# Side-chain chemistry of a minibinder against a Butyrivibrio phage ABA sandwich domain

The site on this phage ABA sandwich domain-containing protein from Butyrivibrio posed a mixed chemical problem: nonpolar helical side chains lay among carboxylates, histidines and basic residues. A binder had to cover the former without leaving the latter buried and unpaired.

Target sequence: MEILESKEQKLFARNLICVGIDRCENGDFCGRIWEPYDDQPFEFTGINDMVIHMDDLYDEWNYPQRALNERSFLRTHESTRTNIIRDDGFVEKIDRLQKMRGEIGTFIVQVKFRQHATWQGVVVWAEENKRGNFRSAMELVHLIDHAISKGLLIK

Starting binder, 67 residues in three helices: MDEDEESFEEELKELFGENTEDYIKYIKQRIALYIRLFIFLSQKGKFDEEDKKEFKKIMKYLKKQLQ

Modelled complex:
Amino acid sequence: MEILESKEQKLFARNLICVGIDRCENGDFCGRIWEPYDDQPFEFTGINDMVIHMDDLYDEWNYPQRALNERSFLRTHESTRTNIIRDDGFVEKIDRLQKMRGEIGTFIVQVKFRQHATWQGVVVWAEENKRGNFRSAMELVHLIDHAISKGLLIK
Amino acid sequence: MDEDEESFEEELKELFGENTEDYIKYIKQRIALYIRLFIFLSQKGKFDEEDKKEFKKIMKYLKKQLQ
């Protein structure tokens, strides 16, 4: 039997982030970030705002580990927090996250590694059910930009 | 068949017409976006060789659209 039904491109990760692009203003993107551990999305204005907030979240969760940890005069420079707390609703929180939508495009992002000051991971363009890989934060932004431009043309 | 760049370029030009001022303005806004991101990541120490490779690739593509 040769017929296989195409499955929805779903990601499962404790640091999963949903980026909704809601509008384009002054040649930049604005939107919202949903994450599993806060019911309120973060509203960003501009790609720089989006990127730094995402990196701040990964730092808060200490996941994925940053390849270069800054030293400090306190022993806090060695992060022993490798956990994102799991509870009974964790799977439901990840599933709910993937149902969130931006106004003009939605990107489910899993940063797998933060090596050498940048990111590597996987992104799903939710509306088109297309998966892409990125090797840098710059590449992630380029994939989003390209998808949004394509989405506007399809309208 | 994978014709993303050619098909996308044709569709994008049709949205703005031929070589209109609006298309040129759009491309320049994209260039500015990536320059701002490049500067921002560099200033924050969050930029390395993979970002640099991607930035150069993006700039080459966008500058081609202005010719």

Every structure and binding outcome here was computed, and nothing was measured. All mutations were in the binder. Each mutant was made from and compared with the parent, the best design at that point, and its mutations were carried forward only where stated.

## The central helical face and its flanks

The first mutant combined p.Tyr34Phe and p.Ile58Val. Binder Tyr34 had lain against target His142 and hydrogen-bonded to Asp145, while binder Ile58 had touched target Met138 and His142. Predicted binding was stronger, and this mutant became the parent. Phe34 covered target Met138, Val141, His142 and Asp145, and Val58 kept His142. A fully nonpolar ring may have suited this patch, although neither mutation was tested alone.

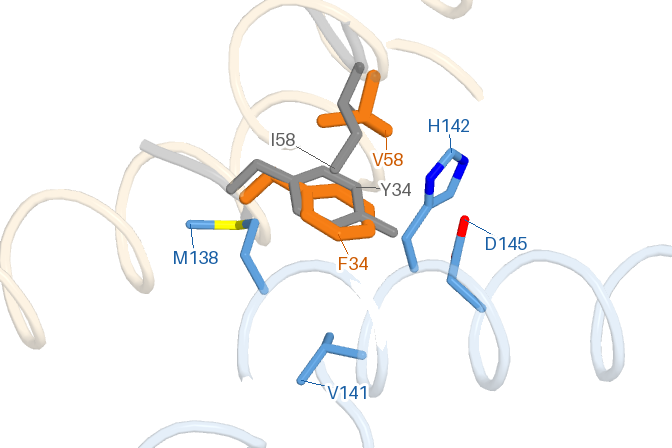
p.Tyr34Phe and p.Ile58Val, with old side chains gray, new ones orange, and target Met138, Val141, His142 and Asp145 blue. Dashes in these pictures mark polar contacts in a single prediction; the text counts only contacts that most of the models share.

The pair p.Phe8Leu and p.Leu33Phe changed a ring spanning target His146, Ser149, Lys150 and Leu153, and a leucine against target Asp28, Phe29 and Ile47. Computed binding stayed about level. Leu8 lost target Leu153 while Phe33 added Val141 and Asp145, so gains and losses may have cancelled.

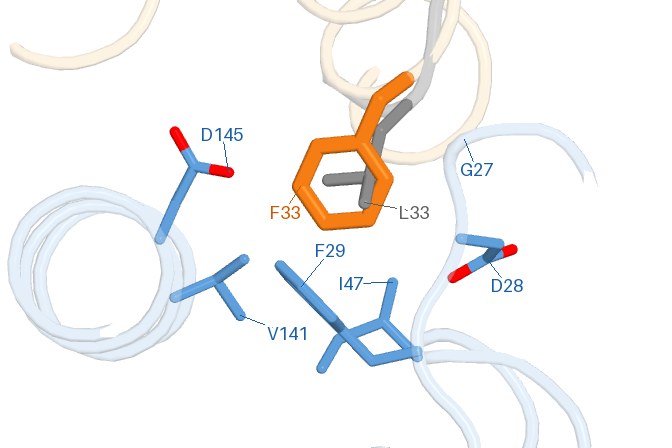
p.Leu33Phe beside target Asp28, Phe29, Ile47, Val141 and Asp145.

Next came p.Gln29Asn, p.Glu54Val and p.Val58Ser. Gln29 had touched target Gly27, Glu54 had hydrogen-bonded to target His142, and Val58 had rested on that histidine. Predicted affinity was far lower. Asn29 kept its contact, but the hydrogen bond disappeared and Ser58 only grazed the histidine, suggesting that His142 was poorly held.

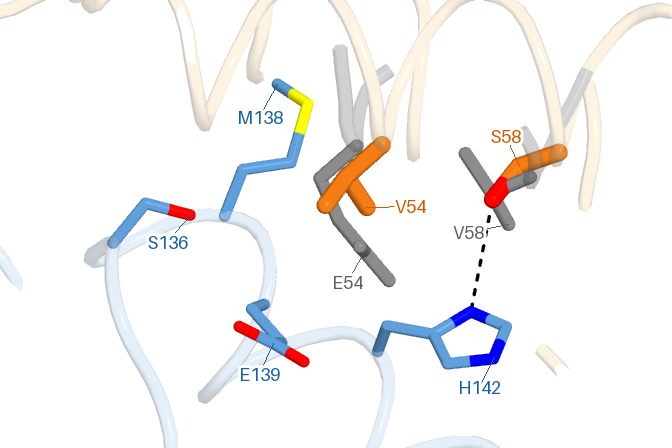
p.Glu54Val and p.Val58Ser near target Met138, Glu139 and His142.

Another mutant carried p.Glu11Arg, p.Lys46Phe and p.Asp51Lys. Glu11 had touched target Leu153, Lys46 had paired with target Asp55, and Asp51 had hydrogen-bonded to target Thr118 and the backbone of Ala137 and Met138. Computed binding went down sharply, and the binder could not be placed reliably. Lysine cannot accept hydrogen bonds as a carboxylate does, which plausibly compounded the removal of the salt bridge.

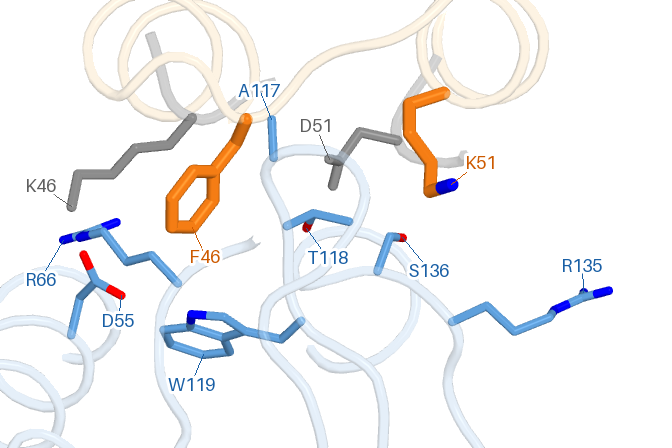
p.Lys46Phe and p.Asp51Lys with target Asp55, Arg66, Thr118 and Ser136.

The mutations p.Glu54Gln and p.Phe55Lys replaced neighbours that both lay against target Met138. Predicted binding was much weaker. Gln54 retained only target Glu139, losing the bond to His142, and Lys55 scarcely reached Met138. The methionine probably needed nonpolar cover that a charged side chain did not supply.

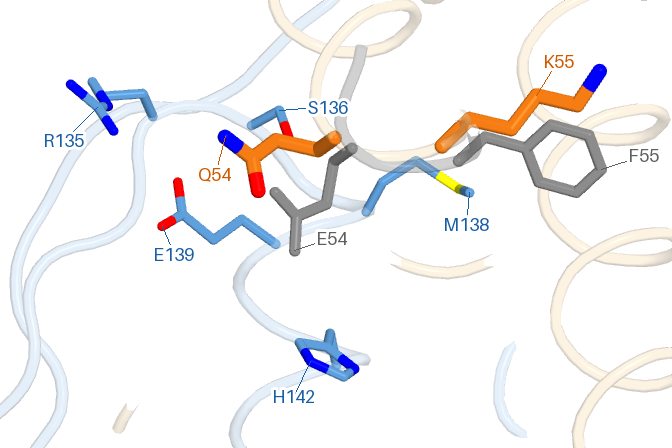
p.Glu54Gln and p.Phe55Lys near target Met138, Glu139 and His142.

Combining p.Leu33Phe with p.Phe55Tyr altered the leucine beside target Asp28, Phe29 and Ile47 and the ring on target Met138. Predicted affinity was essentially unchanged. Phe33 again reached target Val141 and Asp145, and Tyr55 stayed on Met138, apparently because the ring was preserved.

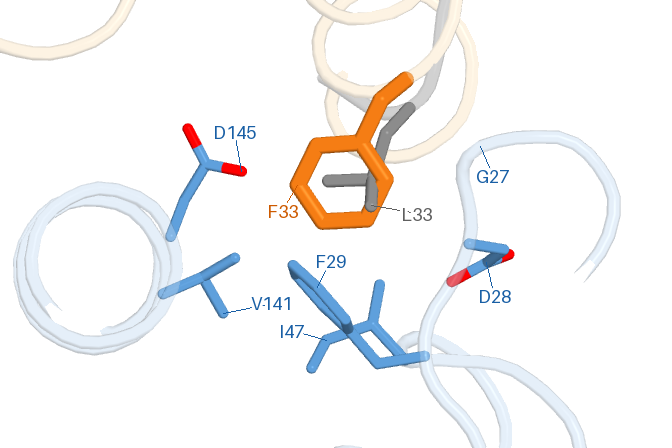
p.Leu33Phe among target Asp28, Phe29, Ile47, Val141 and Asp145.

## The rim and the binder loop

In the mutant with p.Glu11Asn, p.Leu15Val and p.Glu50Gln, the replaced residues had touched target Leu153, the Leu152–Leu153 pair and Arg135, respectively. Computed binding went down steeply. Asn11 kept its contact, Val15 lost target Leu152, and Gln50 met target Arg135 and Ser136. Thinner nonpolar packing may have contributed, but these modest changes did not explain so large a drop.

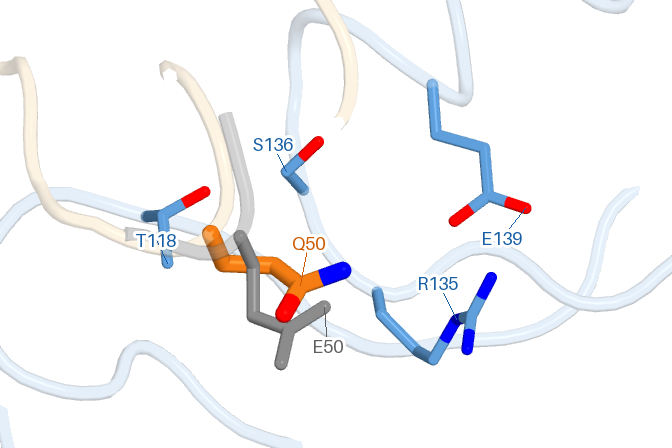
p.Glu50Gln next to target Arg135 and Ser136.

The set p.Phe34Asn, p.Lys46Glu and p.Asp51Phe replaced the ring over target Met138 and Val141, the partner of target Asp55, and the carboxylate bonded to target Thr118 and nearby backbone. It was predicted to diminish binding greatly, and no dependable arrangement emerged. Lost packing, repulsion from Asp55 and lost hydrogen bonds were all plausible causes.

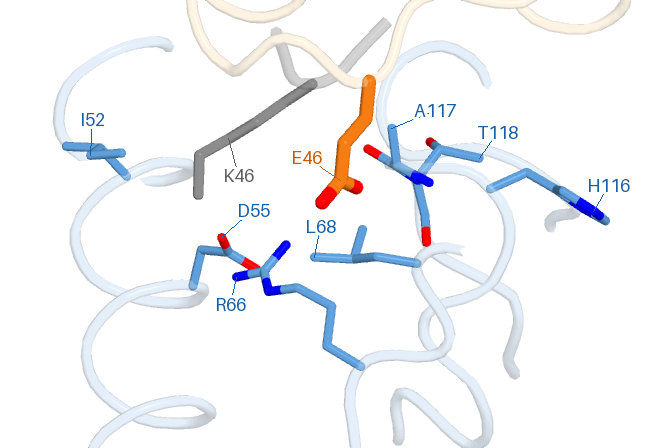
p.Lys46Glu, overlaid on the parent's pose, near target Ile52, Asp55 and Arg66.

With p.Asp4Glu and p.Asp48Ser, the first aspartate had lacked a steady partner and the second had touched target His116 and Thr118. Predicted binding hardly moved. Glu4 remained unengaged and Ser48 kept both contacts, suggesting that position 48 did not require a charge.

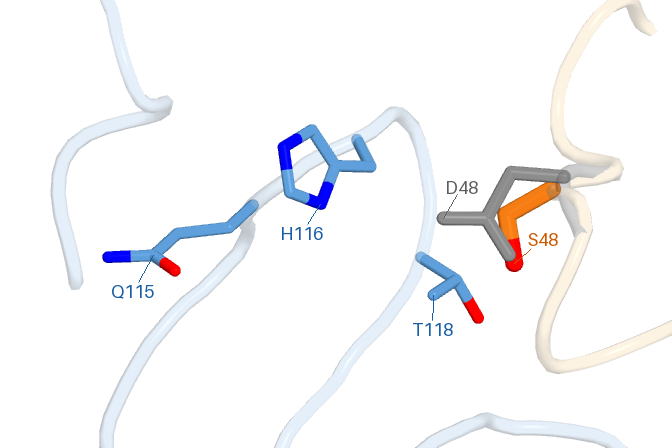
p.Asp48Ser beside target Gln115, His116 and Thr118.

The mutation p.Leu33Phe, at the contact with target Asp28, Phe29 and Ile47, was then paired with p.Arg36Lys. Arg36 had formed a salt bridge with target Asp28 and a hydrogen bond to the Gly27 backbone. Computed binding was about the same. Phe33 added target Val141, and Lys36 kept just the salt bridge, which may have been the more important interaction.

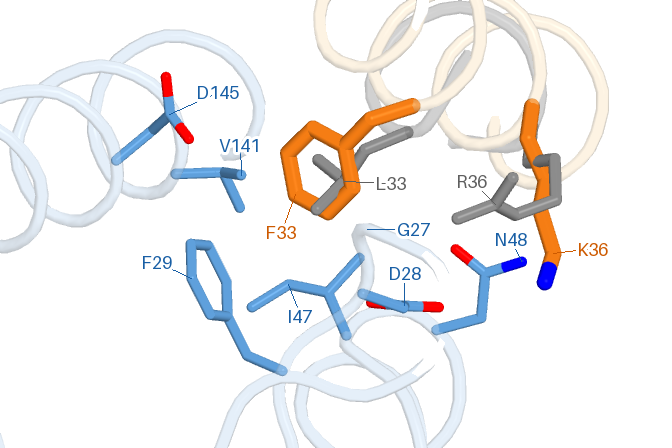
p.Leu33Phe and p.Arg36Lys with target Gly27, Asp28, Ile47 and Val141.

The mutations p.Lys46Arg and p.Glu50Ala changed the lysine at target Ile52 and Asp55 and the glutamate against target Arg135. Predicted affinity remained similar. Arg46 preserved the salt bridge, whereas Ala50 only brushed target Arg135 and Ser136, so the glutamate seemed dispensable.

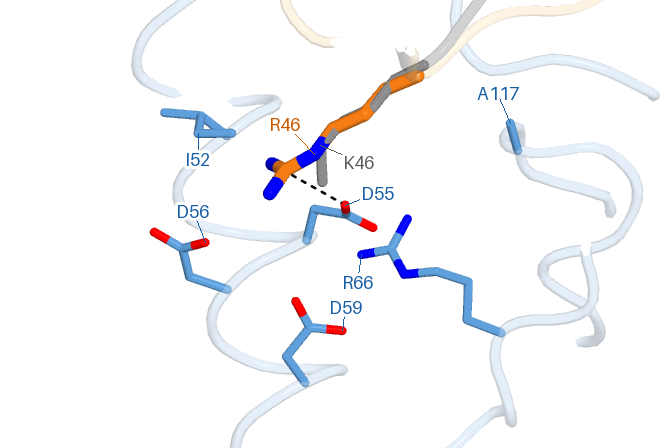
p.Lys46Arg near target Ile52, Asp55 and Arg66.

## Binder helix 2 and its neighbours

Before p.Leu41Tyr and p.Tyr61Lys, Leu41 had only skimmed target Val51, Ala137 and Met138, as Tyr61 had target His146. The mutant's predicted binding was weaker. Tyr41 pressed against target Val51, Thr118 and Ala137, and Lys61 grazed His142. Binder Leu33, Arg36 and Lys46 each lost a contact, so the larger ring may have displaced them.

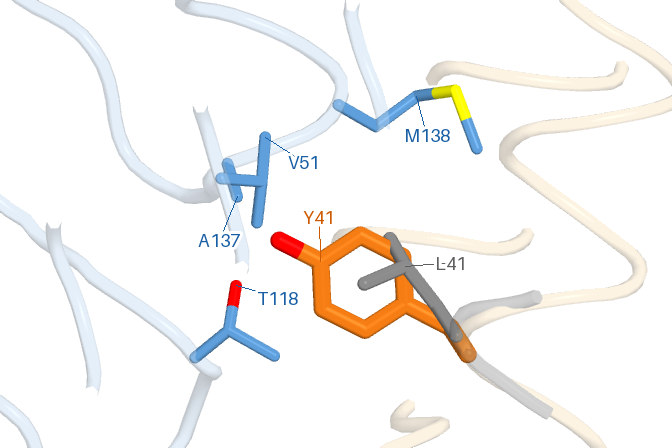
p.Leu41Tyr among target Val51, Thr118, Ala137 and Met138.

The combination p.Phe8Tyr, p.Arg36Asn and p.Leu37Ile altered the ring lying between target His146 and Leu153, the partner of target Asp28, and a leucine on target Ile47, Met138 and Val141. Computed binding went down. Ile37 kept the leucine's contacts, but Tyr8 retained only target His146 and Asn36 made no salt bridge. Either loss could have been responsible.

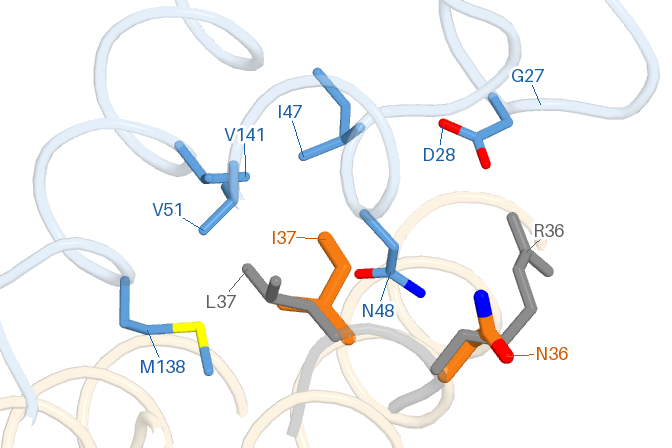
p.Leu37Ile and p.Arg36Asn with target Asp28, Ile47, Met138 and Val141.

The pair p.Glu5Arg and p.Arg30Tyr replaced a glutamate hydrogen-bonded to target His146 and an arginine paired with target Asp145. Predicted affinity was much lower, and the binder's position was uncertain. Leaving Asp145 without its countercharge was one likely cost.

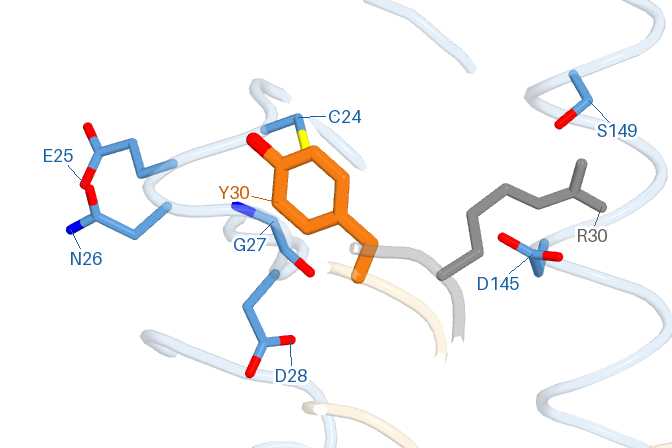
p.Arg30Tyr, overlaid on the parent's pose, near target Gly27, Asp145 and Ser149.

Next were p.Tyr26Ala and p.Asp48Tyr. Tyr26 had hydrogen-bonded to target Ser149 and touched Leu152, while Asp48 had met target His116 and Thr118. Predicted binding was far weaker. Ala26 made no steady contact and Tyr48 shifted to target Ala117. Since serine had been tolerated at 48, bulk there or the missing Tyr26 probably mattered more than charge.

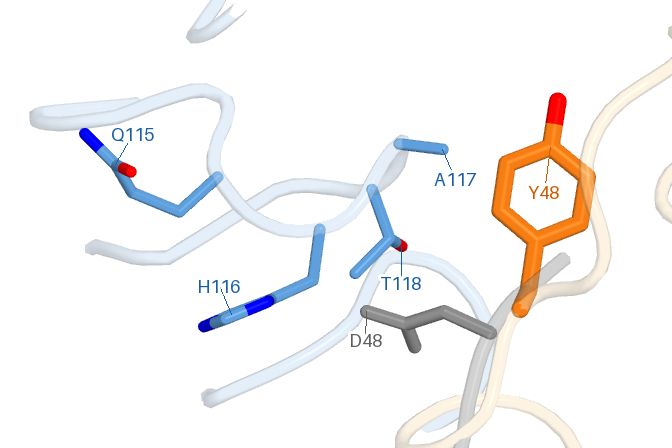
p.Asp48Tyr beside target His116, Ala117 and Thr118.

A further mutant joined p.Leu12Lys, p.Arg30Asp and p.Phe40Val. Leu12 had lightly touched target Ser149, Leu152 and Leu153, Arg30 had paired with target Asp145, and Phe40 had covered target Asn48 and Ile52. Computed binding went down heavily, leaving no trustworthy model of the contacts. Asp30 would be expected to repel target Asp145, though the accompanying loss of nonpolar surface could also have counted.

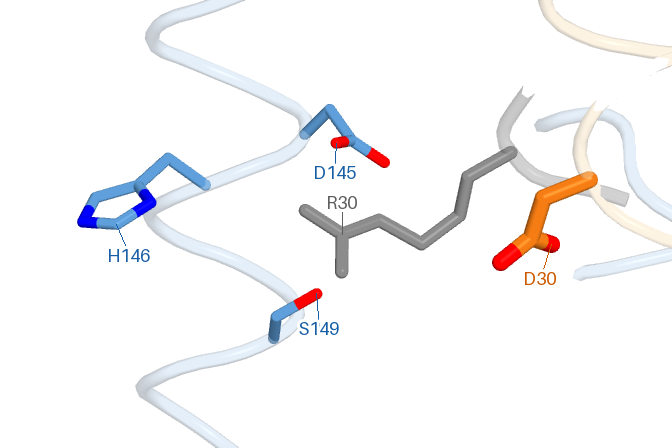
p.Arg30Asp, overlaid on the parent's pose, with target Asp145, His146 and Ser149.

The mutations p.Arg36Thr and p.Leu37Tyr replaced the arginine at target Gly27 and Asp28 and the leucine on target Ile47, Met138 and Val141. They were predicted to diminish binding. Tyr37 added target Val51 and Ala137, hydrogen-bonding to the latter's backbone, but Thr36 merely grazed target Asn48. The added contacts apparently did not offset the lost salt bridge.

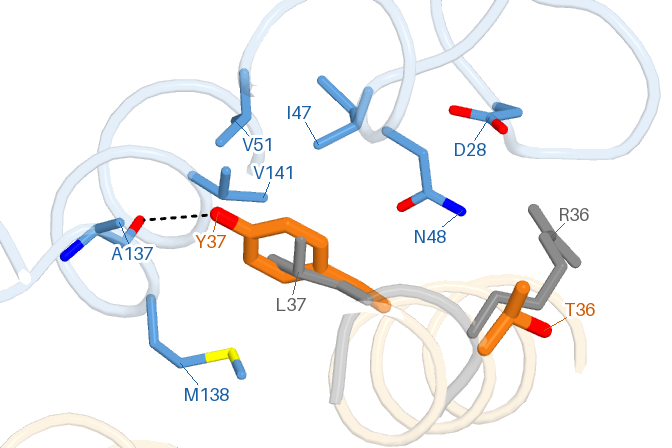
p.Leu37Tyr and p.Arg36Thr with target Asp28, Asn48, Val51 and Ala137.

## The target's terminal helix and nonpolar centre

The set p.Met1Ser, p.Phe8Leu and p.Phe55Tyr changed an unengaged terminus, the ring on target His146, Ser149, Lys150 and Leu153, and the ring on target Met138. Predicted affinity was higher, and this mutant became the parent. Ser1 stayed free, Tyr55 kept its contact, and Leu8 released target Leu153, against which binder Leu12 now settled. Helix 1 may have fitted better, but the contacts did not clearly explain the gain: Leu8 and Tyr55 had each brought no net change alongside Phe33.

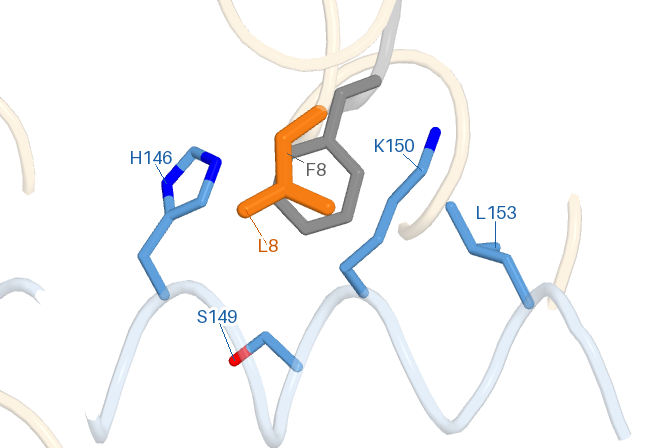
p.Phe8Leu against target His146, Ser149, Lys150 and Leu153.

On this parent, p.Leu37Phe and p.Asp48Ser altered the leucine on target Ile47, Met138 and Val141 and the aspartate on target His116 and Thr118. Computed binding showed little change. Phe37 added target Val51 and Ala137, while Ser48 lost His116. Position 37 seemed to have room for a ring, without evident benefit.

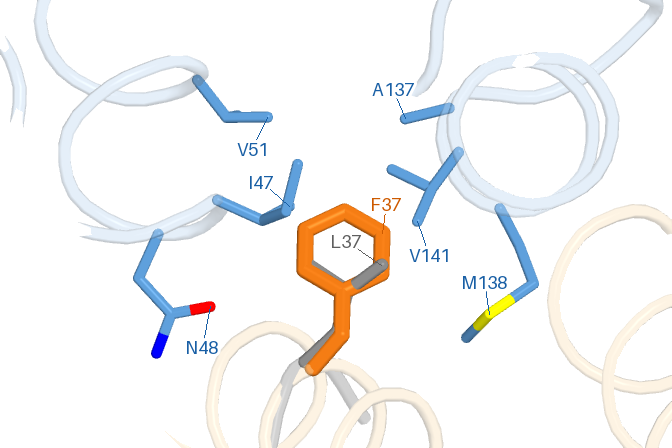
p.Leu37Phe among target Ile47, Val51, Ala137, Met138 and Val141.

## The interface as a whole

The best design carried p.Met1Ser, p.Phe8Leu, p.Tyr34Phe, p.Phe55Tyr and p.Ile58Val. Its interface was confidently modelled, and its predicted binding was stronger than that of the starting binder.

Final sequence: SDEDEESLEEELKELFGENTEDYIKYIKQRIALFIRLFIFLSQKGKFDEEDKKEYKKVMKYLKKQLQ

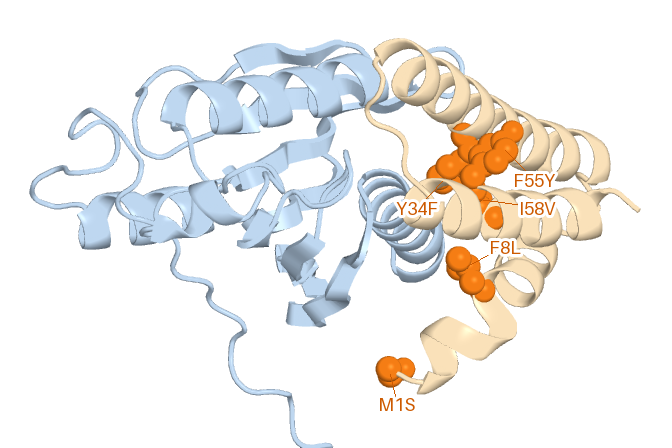
The final complex, with the target pale blue, the binder pale orange, and side chains that differ from the start as orange spheres.

The predictions favored a nonpolar centre over target Ile47, Met138, Val141 and His142: binder Phe34, leucine or phenylalanine at 37, an aromatic ring at 55, and Val58. On the flanks, they favored binder leucines at 8, 12 and 15 with Tyr26 along the target's terminal helix, leucine or phenylalanine at 33, and Phe40 on target Ile52.

Around that centre, they favored matched polar groups: binder Arg30 for target Asp145, lysine or arginine at 36 and 46 for target Asp28 and Asp55, binder Asp51 for target Thr118 and the Ala137–Met138 backbone, and binder Glu54 for target His142.

Because mutations always came in groups, these assignments remained inferences. The changes to avoid, according to the predictions, were removing or reversing those charges, putting polar side chains at 34 or 58 or lysine at 55, shortening 15 or 26, and adding bulky rings at 41 or 48.